Researcher: A binder for this site must cover exposed hydrophobic side chains while satisfying the charges and backbone groups around them. The target is a DUF3024 domain-containing protein from Pseudonocardiaceae, and the binder is a nanobody, numbered sequentially along its chain.

Target: MSPVPEFALRQVERWCAQKVPERMRDEIRVECKRRGRSLTIVERRAPSPLLGSDWTEQKVAQLRLGEDDVWSVMWADRNGRWRSYPEAPRAAQPVPLLEEIDSNPHGVFWG

Starting nanobody: QVQLQESGGGLVQAGGSLRLSCAASGNTRDTLLMGWYRQAPGKEREFVAAIFGGRPINYADSVKGRFTISRDNAKNTVYLQMNSLKPEDTAVYYCASGGGDYWGQGTQVTVSS

The two are predicted to dock like this:
């Protein structure tokens, strides 16, 4: 099974970097983590002055490259489990899935 | 590309409450980071509160504990719940996209003593 194509990884990383203006990157970041044929998008928040010393991490979405080389997108439920929904797009490239996350039609990706 | 429309401003007695709304339309990818700012006469515009996705980021010290920012992602609408209002909260309140590219027209909040 081939790894995720490098250009797909770079597309998702660029998209992640564009979610947060430069001036806010000391407060919040959106990052991509590759694990096998999955790209996991996470939201990280800076330590609270009152609560902790490390950046937090919250699941936003997971892009999965199937054995048929088709990408799918998952969201994380309240228990941290990856879920799909029937009308979620599937595509040969990550961009349509990234657009779905941006549009957030069911309010499940950011949150 | 993104249109922002504030509503909910008005005249209120000190100690009262108001809820401001900011409806976003157009390209939703530019509205993930949203903020509220305010400008009193003769003063510079100041930060009030910001939200990313469905969770607040931070508040100005002057409003912590009194104001709450929130979002209804299904309606792409951001709210500012303002409680325990003081005369010094009197200002035009603006919502803005996180990139600073898009601003609403503003809504006046006047708090009488």
């Amino acid at each position: 099974m081939s790894p995720v194509p490098e250009f797909a990884l770079r597309q998702v990383e660029r998209w992640c970097a564009q979610k947060v203006p430069e001036r806010m990157r000391d407060e919040i970041r959106v990052e991509c983590k590759r694990r096998g044929r999955s790209l996991t998008i996470v939201e990280r928040r800076a330590p609270s002055p009152l609560l902790g010393s490390d950046w937090t991490e919250q699941k936003v979405a997971q892009l999965r490259l199937g054995e048929d080389d088709v990408w799918s997108v998952m969201w994380a439920d309240r228990n941290g489990r990856w879920r799909s929904y029937p009308e979620a797009p599937r595509a040969a490239q990550p961009v349509p899935l990234l657009e779905e996350i941006d549009s957030n039609p069911h309010g499940v990706f950011w949150g | 590309q993104v249109q922002l429309q504030e509503s909910g401003g008005g005249l209120v007695q000190a100690g009262g409450s108001l809820r401001l709304s900011c409806a976003a339309s157009g390209n939703t990818r530019d509205t993930l980071l949203m903020g509220w700012y305010r400008q009193a006469p003769g003063k510079e515009r100041e930060f009030v509160a910001a939200i990313f996705g469905g969770r607040p980021i931070n508040y100005a010290d002057s409003v912590k504990g009194r104001f709450t920012i929130s979002r209804d992602n299904a309606k792409n609408t951001v709210y500012l719940q303002m409680n325990s209002l003081k005369p010094e909260d009197t200002a035009v309140y603006y919502c803005a996209s996180g990139g600073g590219d898009y601003w609403g027209q503003g809504t006046q909040v006047t708090v009488s003593s």

Modeller: All structures and mutation effects here are computed predictions, not measurements. Each round is compared with the baseline, the best design so far.

Researcher: Round one is Gly54Ile with Arg55Gln, in CDR2. Gly54 makes a backbone hydrogen bond with target Trp110, while Arg55 forms a salt bridge with target Glu43 and touches Arg45 and Gln58. Would these mutations disrupt binding?

Modeller: Yes, predicted binding suffers badly. Ile54 rests on target Gly111 without the Trp110 bond, and Gln55 keeps hydrogen bonds to Arg45 and Gln58 but loses the salt bridge. Either loss could be responsible.

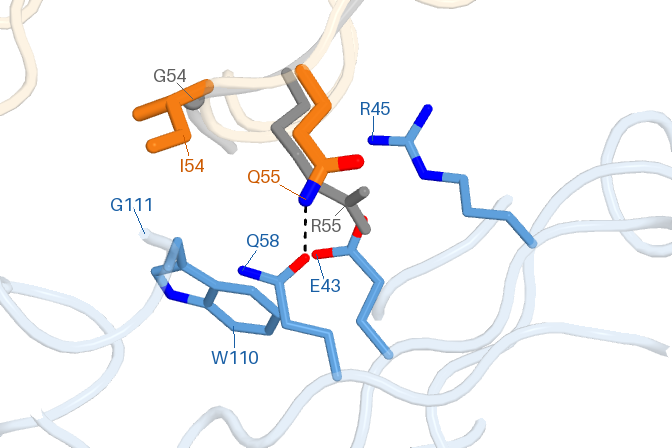
Arg55Gln and Gly54Ile near target Glu43, Arg45 and Trp110, with old side chains gray, new ones orange and target residues blue. Here and below, any dashes link polar atoms that lie close in one sampled model; a bond that most other predictions lack is treated as absent in the text.

Researcher: Are Phe52Arg, Arg55Asp and Gly98Trp favourable? Phe52 sits against target Val20, Ile28, Val30, Glu43 and Trp110. Arg55 pairs with Glu43, and Gly98 in CDR3 bonds through its backbone to target Arg23.

Modeller: No, they are predicted to be very unfavourable, with no reliable pose. Putting a charge in a largely hydrophobic patch and an acid beside Glu43 are both plausible causes.

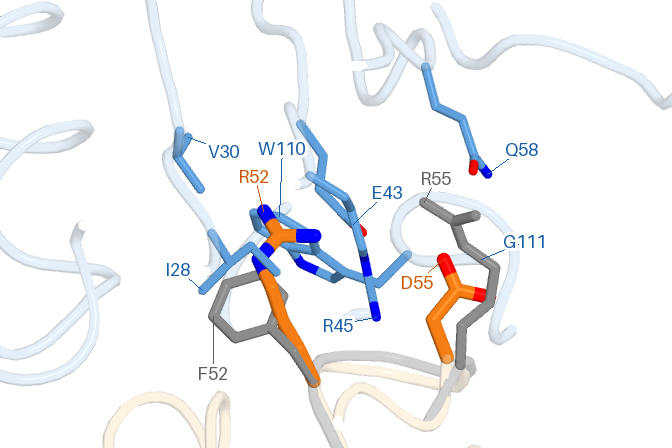
Phe52Arg and Arg55Asp overlaid on the baseline pose, near target Ile28, Val30 and Glu43.

Researcher: Leu33 in CDR1 lies on target Pro21 and Met24, and Pro56 has a backbone hydrogen bond to target Arg45. With Leu33Val and Pro56Trp, would the nanobody lose grip?

Modeller: Yes, its predicted grip loosens greatly, leaving its placement uncertain. Valine has less reach, and replacing proline may relax a useful loop shape.

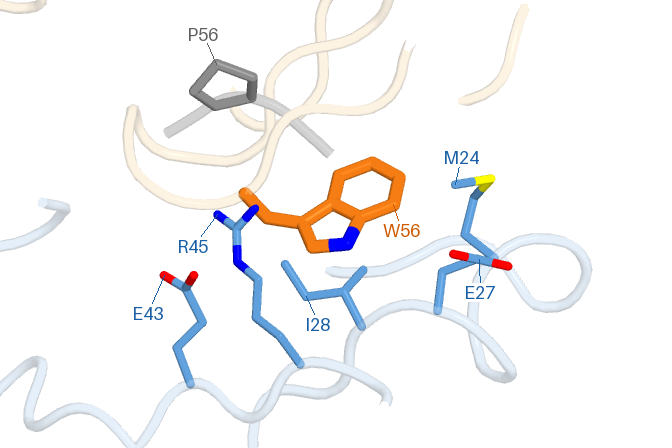
Pro56Trp overlaid on the baseline pose, near target Met24, Ile28 and Arg45.

Researcher: Would Leu32Pro with Pro56Leu disrupt binding? Leu32 touches target Lys19 and Trp110, and Pro56 has that Arg45 bond.

Modeller: Yes, modelled binding is much worse, without a dependable pose. Proline could distort CDR1 just as its removal frees CDR2.

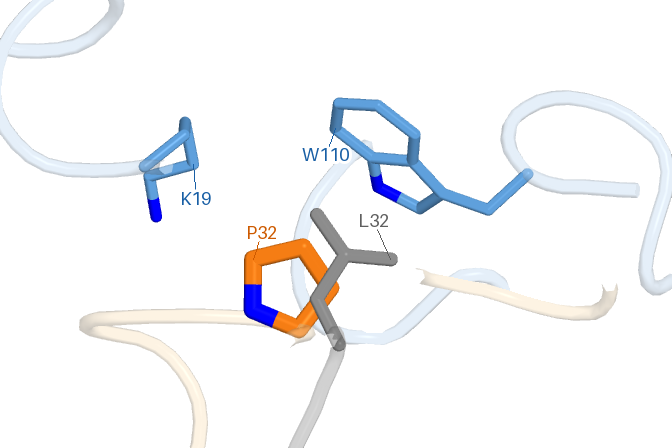
Leu32Pro beside target Lys19 and Trp110.

Researcher: Phe52 occupies the hydrophobic patch, and Gly99 only grazes target Arg23. Is Phe52Tyr with Gly99Asp a favourable change?

Modeller: Yes, it is predicted to be favourable and becomes the baseline. Tyr52 keeps the ring's contacts and adds a hydrogen bond to the target's Lys19 backbone. Asp99 touches Pro21 and forms a salt bridge with Arg23. Both additions could help.

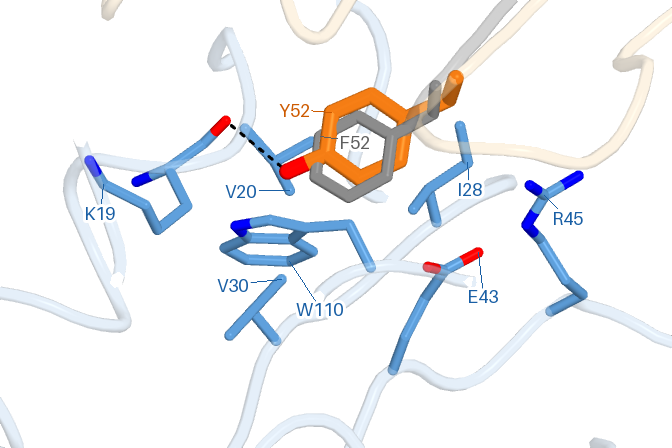
Phe52Tyr among target Lys19, Val20, Ile28, Val30 and Trp110.

Researcher: Next come Thr28Pro, Tyr52Phe and Gly98Arg. Thr28 has no steady partner, Tyr52 has that Lys19 bond, and Gly98 bonds to target Arg23. Would the grip loosen?

Modeller: No, the predicted grip tightens, and all three join Asp99 in the baseline. Pro28 meets target Ser103. Arg98 keeps the Arg23 bond, lies on Pro21 and bonds to the Gln18 backbone. Binder Asp99 adds contacts with Arg23 and Met24, and binder Asp101 gains a salt bridge to Arg23. Better engagement by CDR3 may outweigh losing the tyrosine's bond and some contacts from binder Ile57 and Asn73.

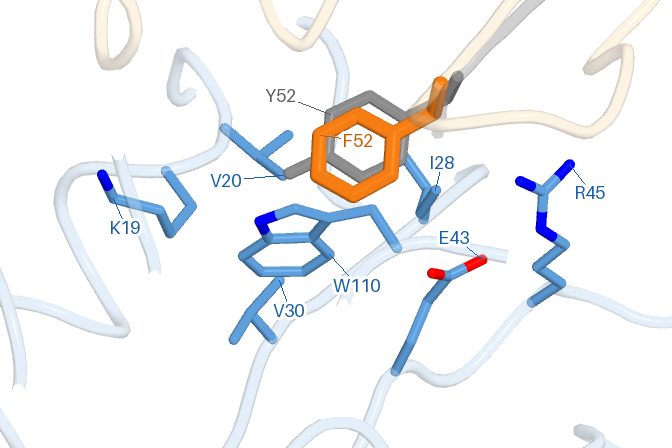
Tyr52Phe among target Lys19, Val20, Ile28, Val30 and Trp110.

Researcher: Would Phe52Gln, Gly54Asp and Asp101Tyr disrupt binding? Phe52 covers the patch, Gly54 now just brushes target Trp110 and Gly111, and Asp101 pairs with Arg23.

Modeller: Yes, severely in the prediction, and no trustworthy pose emerges. Giving up both an aromatic ring in the patch and a salt bridge probably contributes.

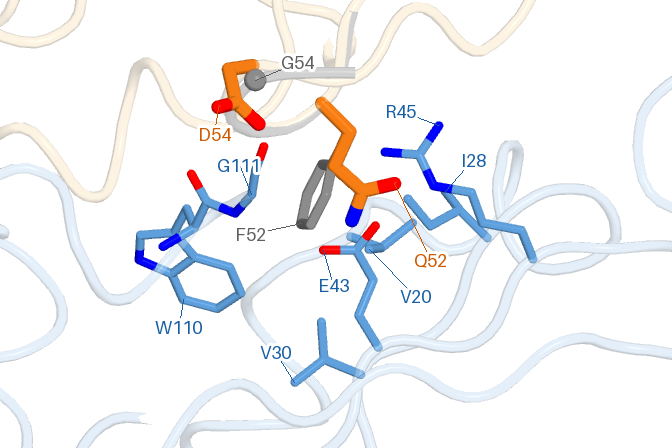
Phe52Gln and Gly54Asp overlaid on the baseline pose, near target Val20, Ile28, Trp110 and Gly111.

Researcher: Are Arg29Ser, Leu33Phe, Gly54Asn and Ile57Trp favourable? On the target, Arg29 currently touches Asp102, Leu33 touches Pro21, Gly54 skims Trp110 and Gly111, and Ile57 touches Glu27.

Modeller: Yes, they are predicted to be favourable, and all four enter the baseline. Ser29 hydrogen-bonds to target Lys19. Phe33 covers Met24 and Ile28, while Trp57 spans those two, Glu27 and Arg45. Asn54 lies against Trp110 and bonds to Asn104 and the backbones of Gly107, Phe109 and Gly111. The rings likely bury more hydrophobic surface while the amide satisfies the target's terminal loop, though no single mutation can take the credit.

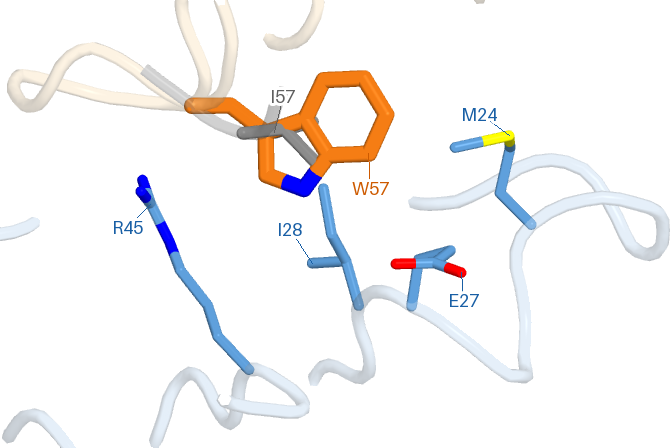
Ile57Trp beside target Met24, Glu27, Ile28 and Arg45.

Researcher: With Leu32Asn, Phe33Gln, Asn54Leu and Arg98Tyr, would it lose grip? Leu32 touches target Lys19 and Trp110, Phe33 covers Met24 and Ile28, Asn54 holds the terminal loop, and Arg98 contacts Gln18, Pro21 and Arg23.

Modeller: Yes, the modelled grip is far weaker, with no convincing pose. The chemistry looks mismatched: amides replace hydrophobic packing groups, and leucine's side chain cannot make asparagine's hydrogen bonds.

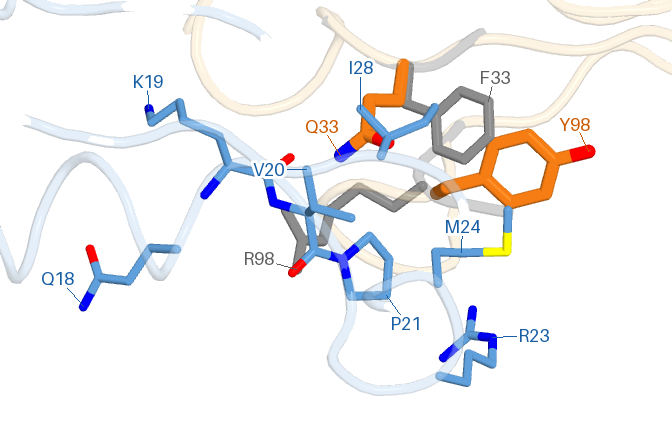
Arg98Tyr and Phe33Gln overlaid on the baseline pose, near target Gln18, Pro21, Arg23 and Met24.

Researcher: Would Ser29Pro, Leu32Phe, Phe33Trp and Asp99Thr disrupt binding? Ser29 bonds to target Lys19, Leu32 and Phe33 cover Trp110 and Met24 respectively, and Asp99 pairs with Arg23.

Modeller: Yes, predicted binding drops sharply and the pose is unresolved. Larger rings may crowd CDR1, and neither proline nor threonine can reproduce the interaction it replaces.

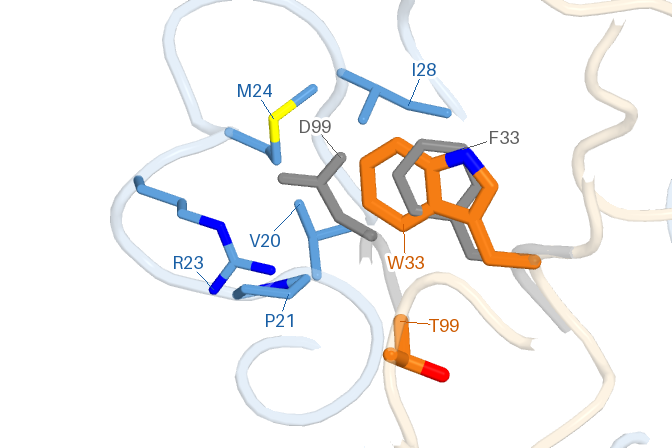
Phe33Trp and Asp99Thr near target Pro21, Arg23, Met24 and Ile28.

Researcher: Is Phe33Gly with Arg55Lys favourable? Phe33 rests on target Met24 and Ile28, and Arg55 pairs with Glu43 while touching Arg45 and Gln58.

Modeller: No, the prediction is strongly unfavourable. Gly33 hardly reaches target Pro21, and Lys55 keeps Arg45 and Gln58 but misses Glu43 despite its charge. Binder Asn54 also loses much of its network. New contacts from binder Tyr37 and Phe47 to Arg23 apparently cannot compensate.

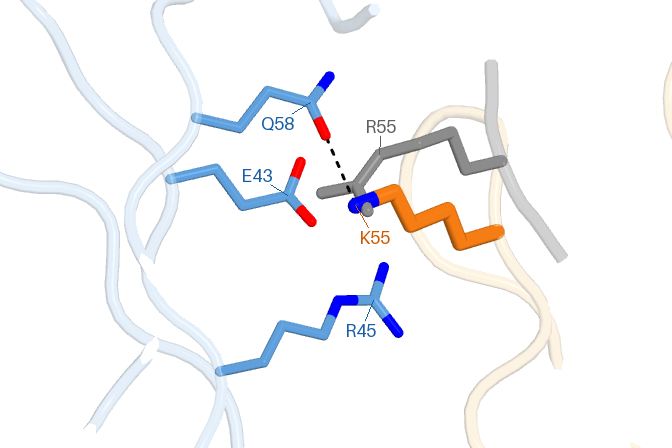
Arg55Lys beside target Glu43, Arg45 and Gln58.

Researcher: With Pro28Ile, Ser29Arg, Trp57Phe and Arg98Leu, would the grip loosen? Pro28 touches target Asp102 and Ser103, Ser29 bonds to Lys19, Trp57 stretches from Met24 to Arg45, and Arg98 reaches Gln18, Pro21 and Arg23.

Modeller: Yes, it is expected to loosen. The binder's Ile28 keeps only Ser103, Arg29 trades Lys19 for Asp102, and Phe57 falls short of Arg45. Leu98 retains just the backbone bond to Arg23, and neighbouring Asp99 sheds contacts too. The small losses probably add up.

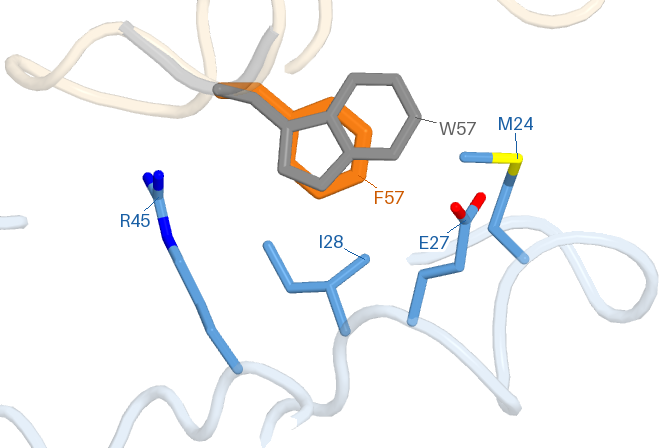
Trp57Phe beside target Met24, Glu27, Ile28 and Arg45.

Researcher: Would Pro28Ser, Phe52Tyr, Gly100Arg and Asp101Trp disrupt binding? Pro28 touches target Asp102 and Ser103, Phe52 fills the patch, Gly100 grazes Arg23, and Asp101 pairs with it.

Modeller: Yes, modelled binding is much poorer. Ser28 keeps only Ser103. Tyr52 now bonds to Glu43 and leaves Val20 and Val30. Arg100 brings positive charge near Arg23, and Trp101 finds no steady partner. Since tyrosine featured in an earlier gain, the charge changes around Arg23 are the likelier cause.

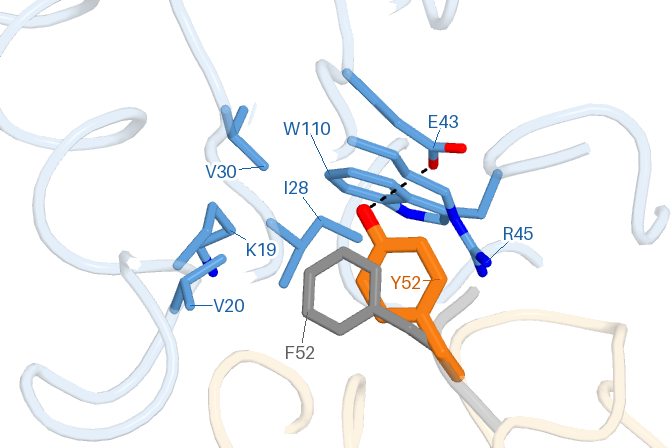
Phe52Tyr among target Val20, Ile28, Val30, Glu43 and Trp110.

Researcher: Are Leu32His, Asn54Tyr and Arg55Phe favourable? Leu32 lies on target Lys19 and Trp110, Asn54 bonds to the terminal loop, and Arg55 pairs with Glu43.

Modeller: No, they are predicted to be highly unfavourable, and no pose is credible. Bulky rings probably cannot replace the compact amide and the salt bridge.

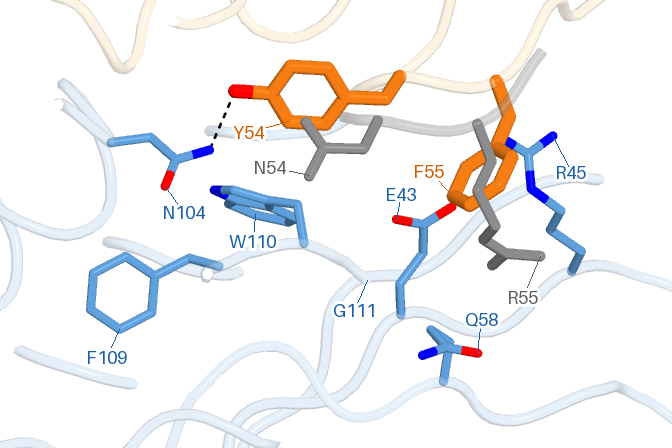
Asn54Tyr and Arg55Phe near target Glu43, Asn104, Phe109 and Trp110.

Researcher: With Phe33Leu, Phe52Asp and Arg55Phe, would it lose grip? Phe33 covers target Met24 and Ile28, Phe52 fills the patch, and Arg55 holds Glu43.

Modeller: Yes, the computed grip weakens drastically, with no settled pose. Leu33 served in earlier baselines, so suspicion falls on placing an acid in the patch near Glu43 while removing that glutamate's positive partner.

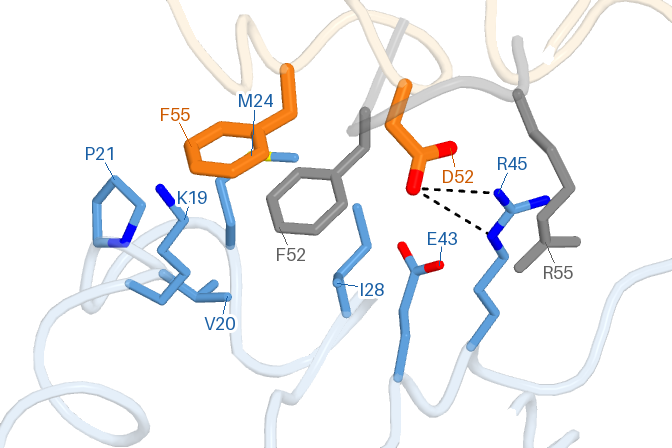
Phe52Asp and Arg55Phe near target Val20, Ile28, Glu43 and Arg45.

Researcher: Would Ser29Ala, Leu32Ile, Phe33Ile and Arg98Lys disrupt binding? Ser29 and Leu32 contact target Lys19, Leu32 also touches Trp110, Phe33 covers Met24 and Ile28, and Arg98 reaches Gln18, Pro21 and Arg23.

Modeller: Yes, predicted binding weakens. Ala29 and Ile32 leave Lys19 for Asp102, though Ile32 keeps Trp110. Ile33 swaps target Ile28 for Pro21, and Lys98 keeps only the Arg23 bond. Similar chemistry seems insufficient when shape and hydrogen bonding change.

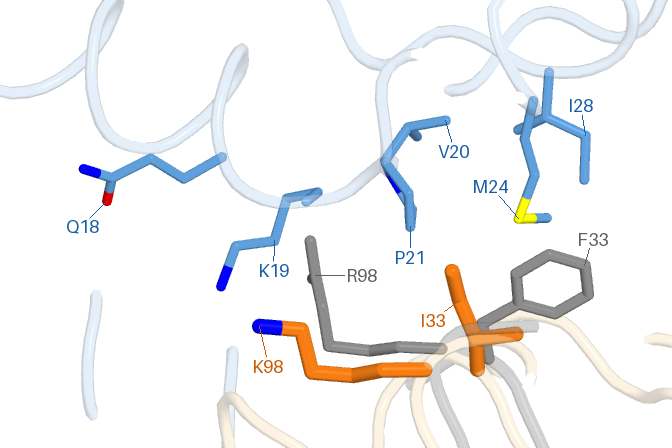
Arg98Lys and Phe33Ile near target Gln18, Pro21, Met24 and Ile28.

Researcher: Which design comes out best, and what does this target want?

Modeller: The round eight design, with Thr28Pro, Arg29Ser, Leu33Phe, Gly54Asn, Ile57Trp, Gly98Arg and Gly99Asp. It is predicted to bind far better than the start, with a confidently modelled interface.

Final nanobody: QVQLQESGGGLVQAGGSLRLSCAASGNPSDTLFMGWYRQAPGKEREFVAAIFGNRPWNYADSVKGRFTISRDNAKNTVYLQMNSLKPEDTAVYYCASRDGDYWGQGTQVTVSS

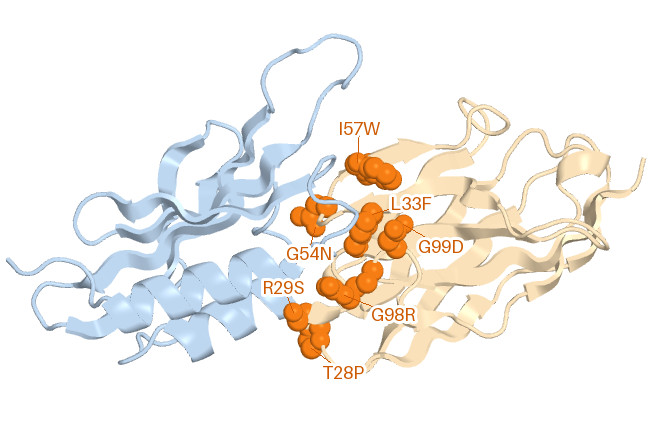
The whole final complex, with the target pale blue, the binder pale orange and side chains that differ from the start as orange spheres.

Modeller: Mutations always come in groups here, so individual preferences are inferences. The predictions favour an aromatic ring at binder position 52 against target Val20, Ile28, Val30 and Trp110, with Phe33 and Trp57 covering Met24 and Ile28, and Leu32 on Lys19 and Trp110.

Around that core they favour well-matched polar partners: Asn54 for the target's terminal loop, Arg55 for Glu43, Ser29 for Lys19, Arg98 for the Gln18 backbone, and Asp99 and Asp101 for Arg23. Binder Pro28 rests on Asp102 and Ser103, and Pro56 holds a backbone bond to Arg45.

They disfavour designs that put charges or amides in place of the hydrophobic core, place bulky hydrophobic groups at 54, replace Leu32, Arg55 or Pro56, or remove the acids facing target Arg23.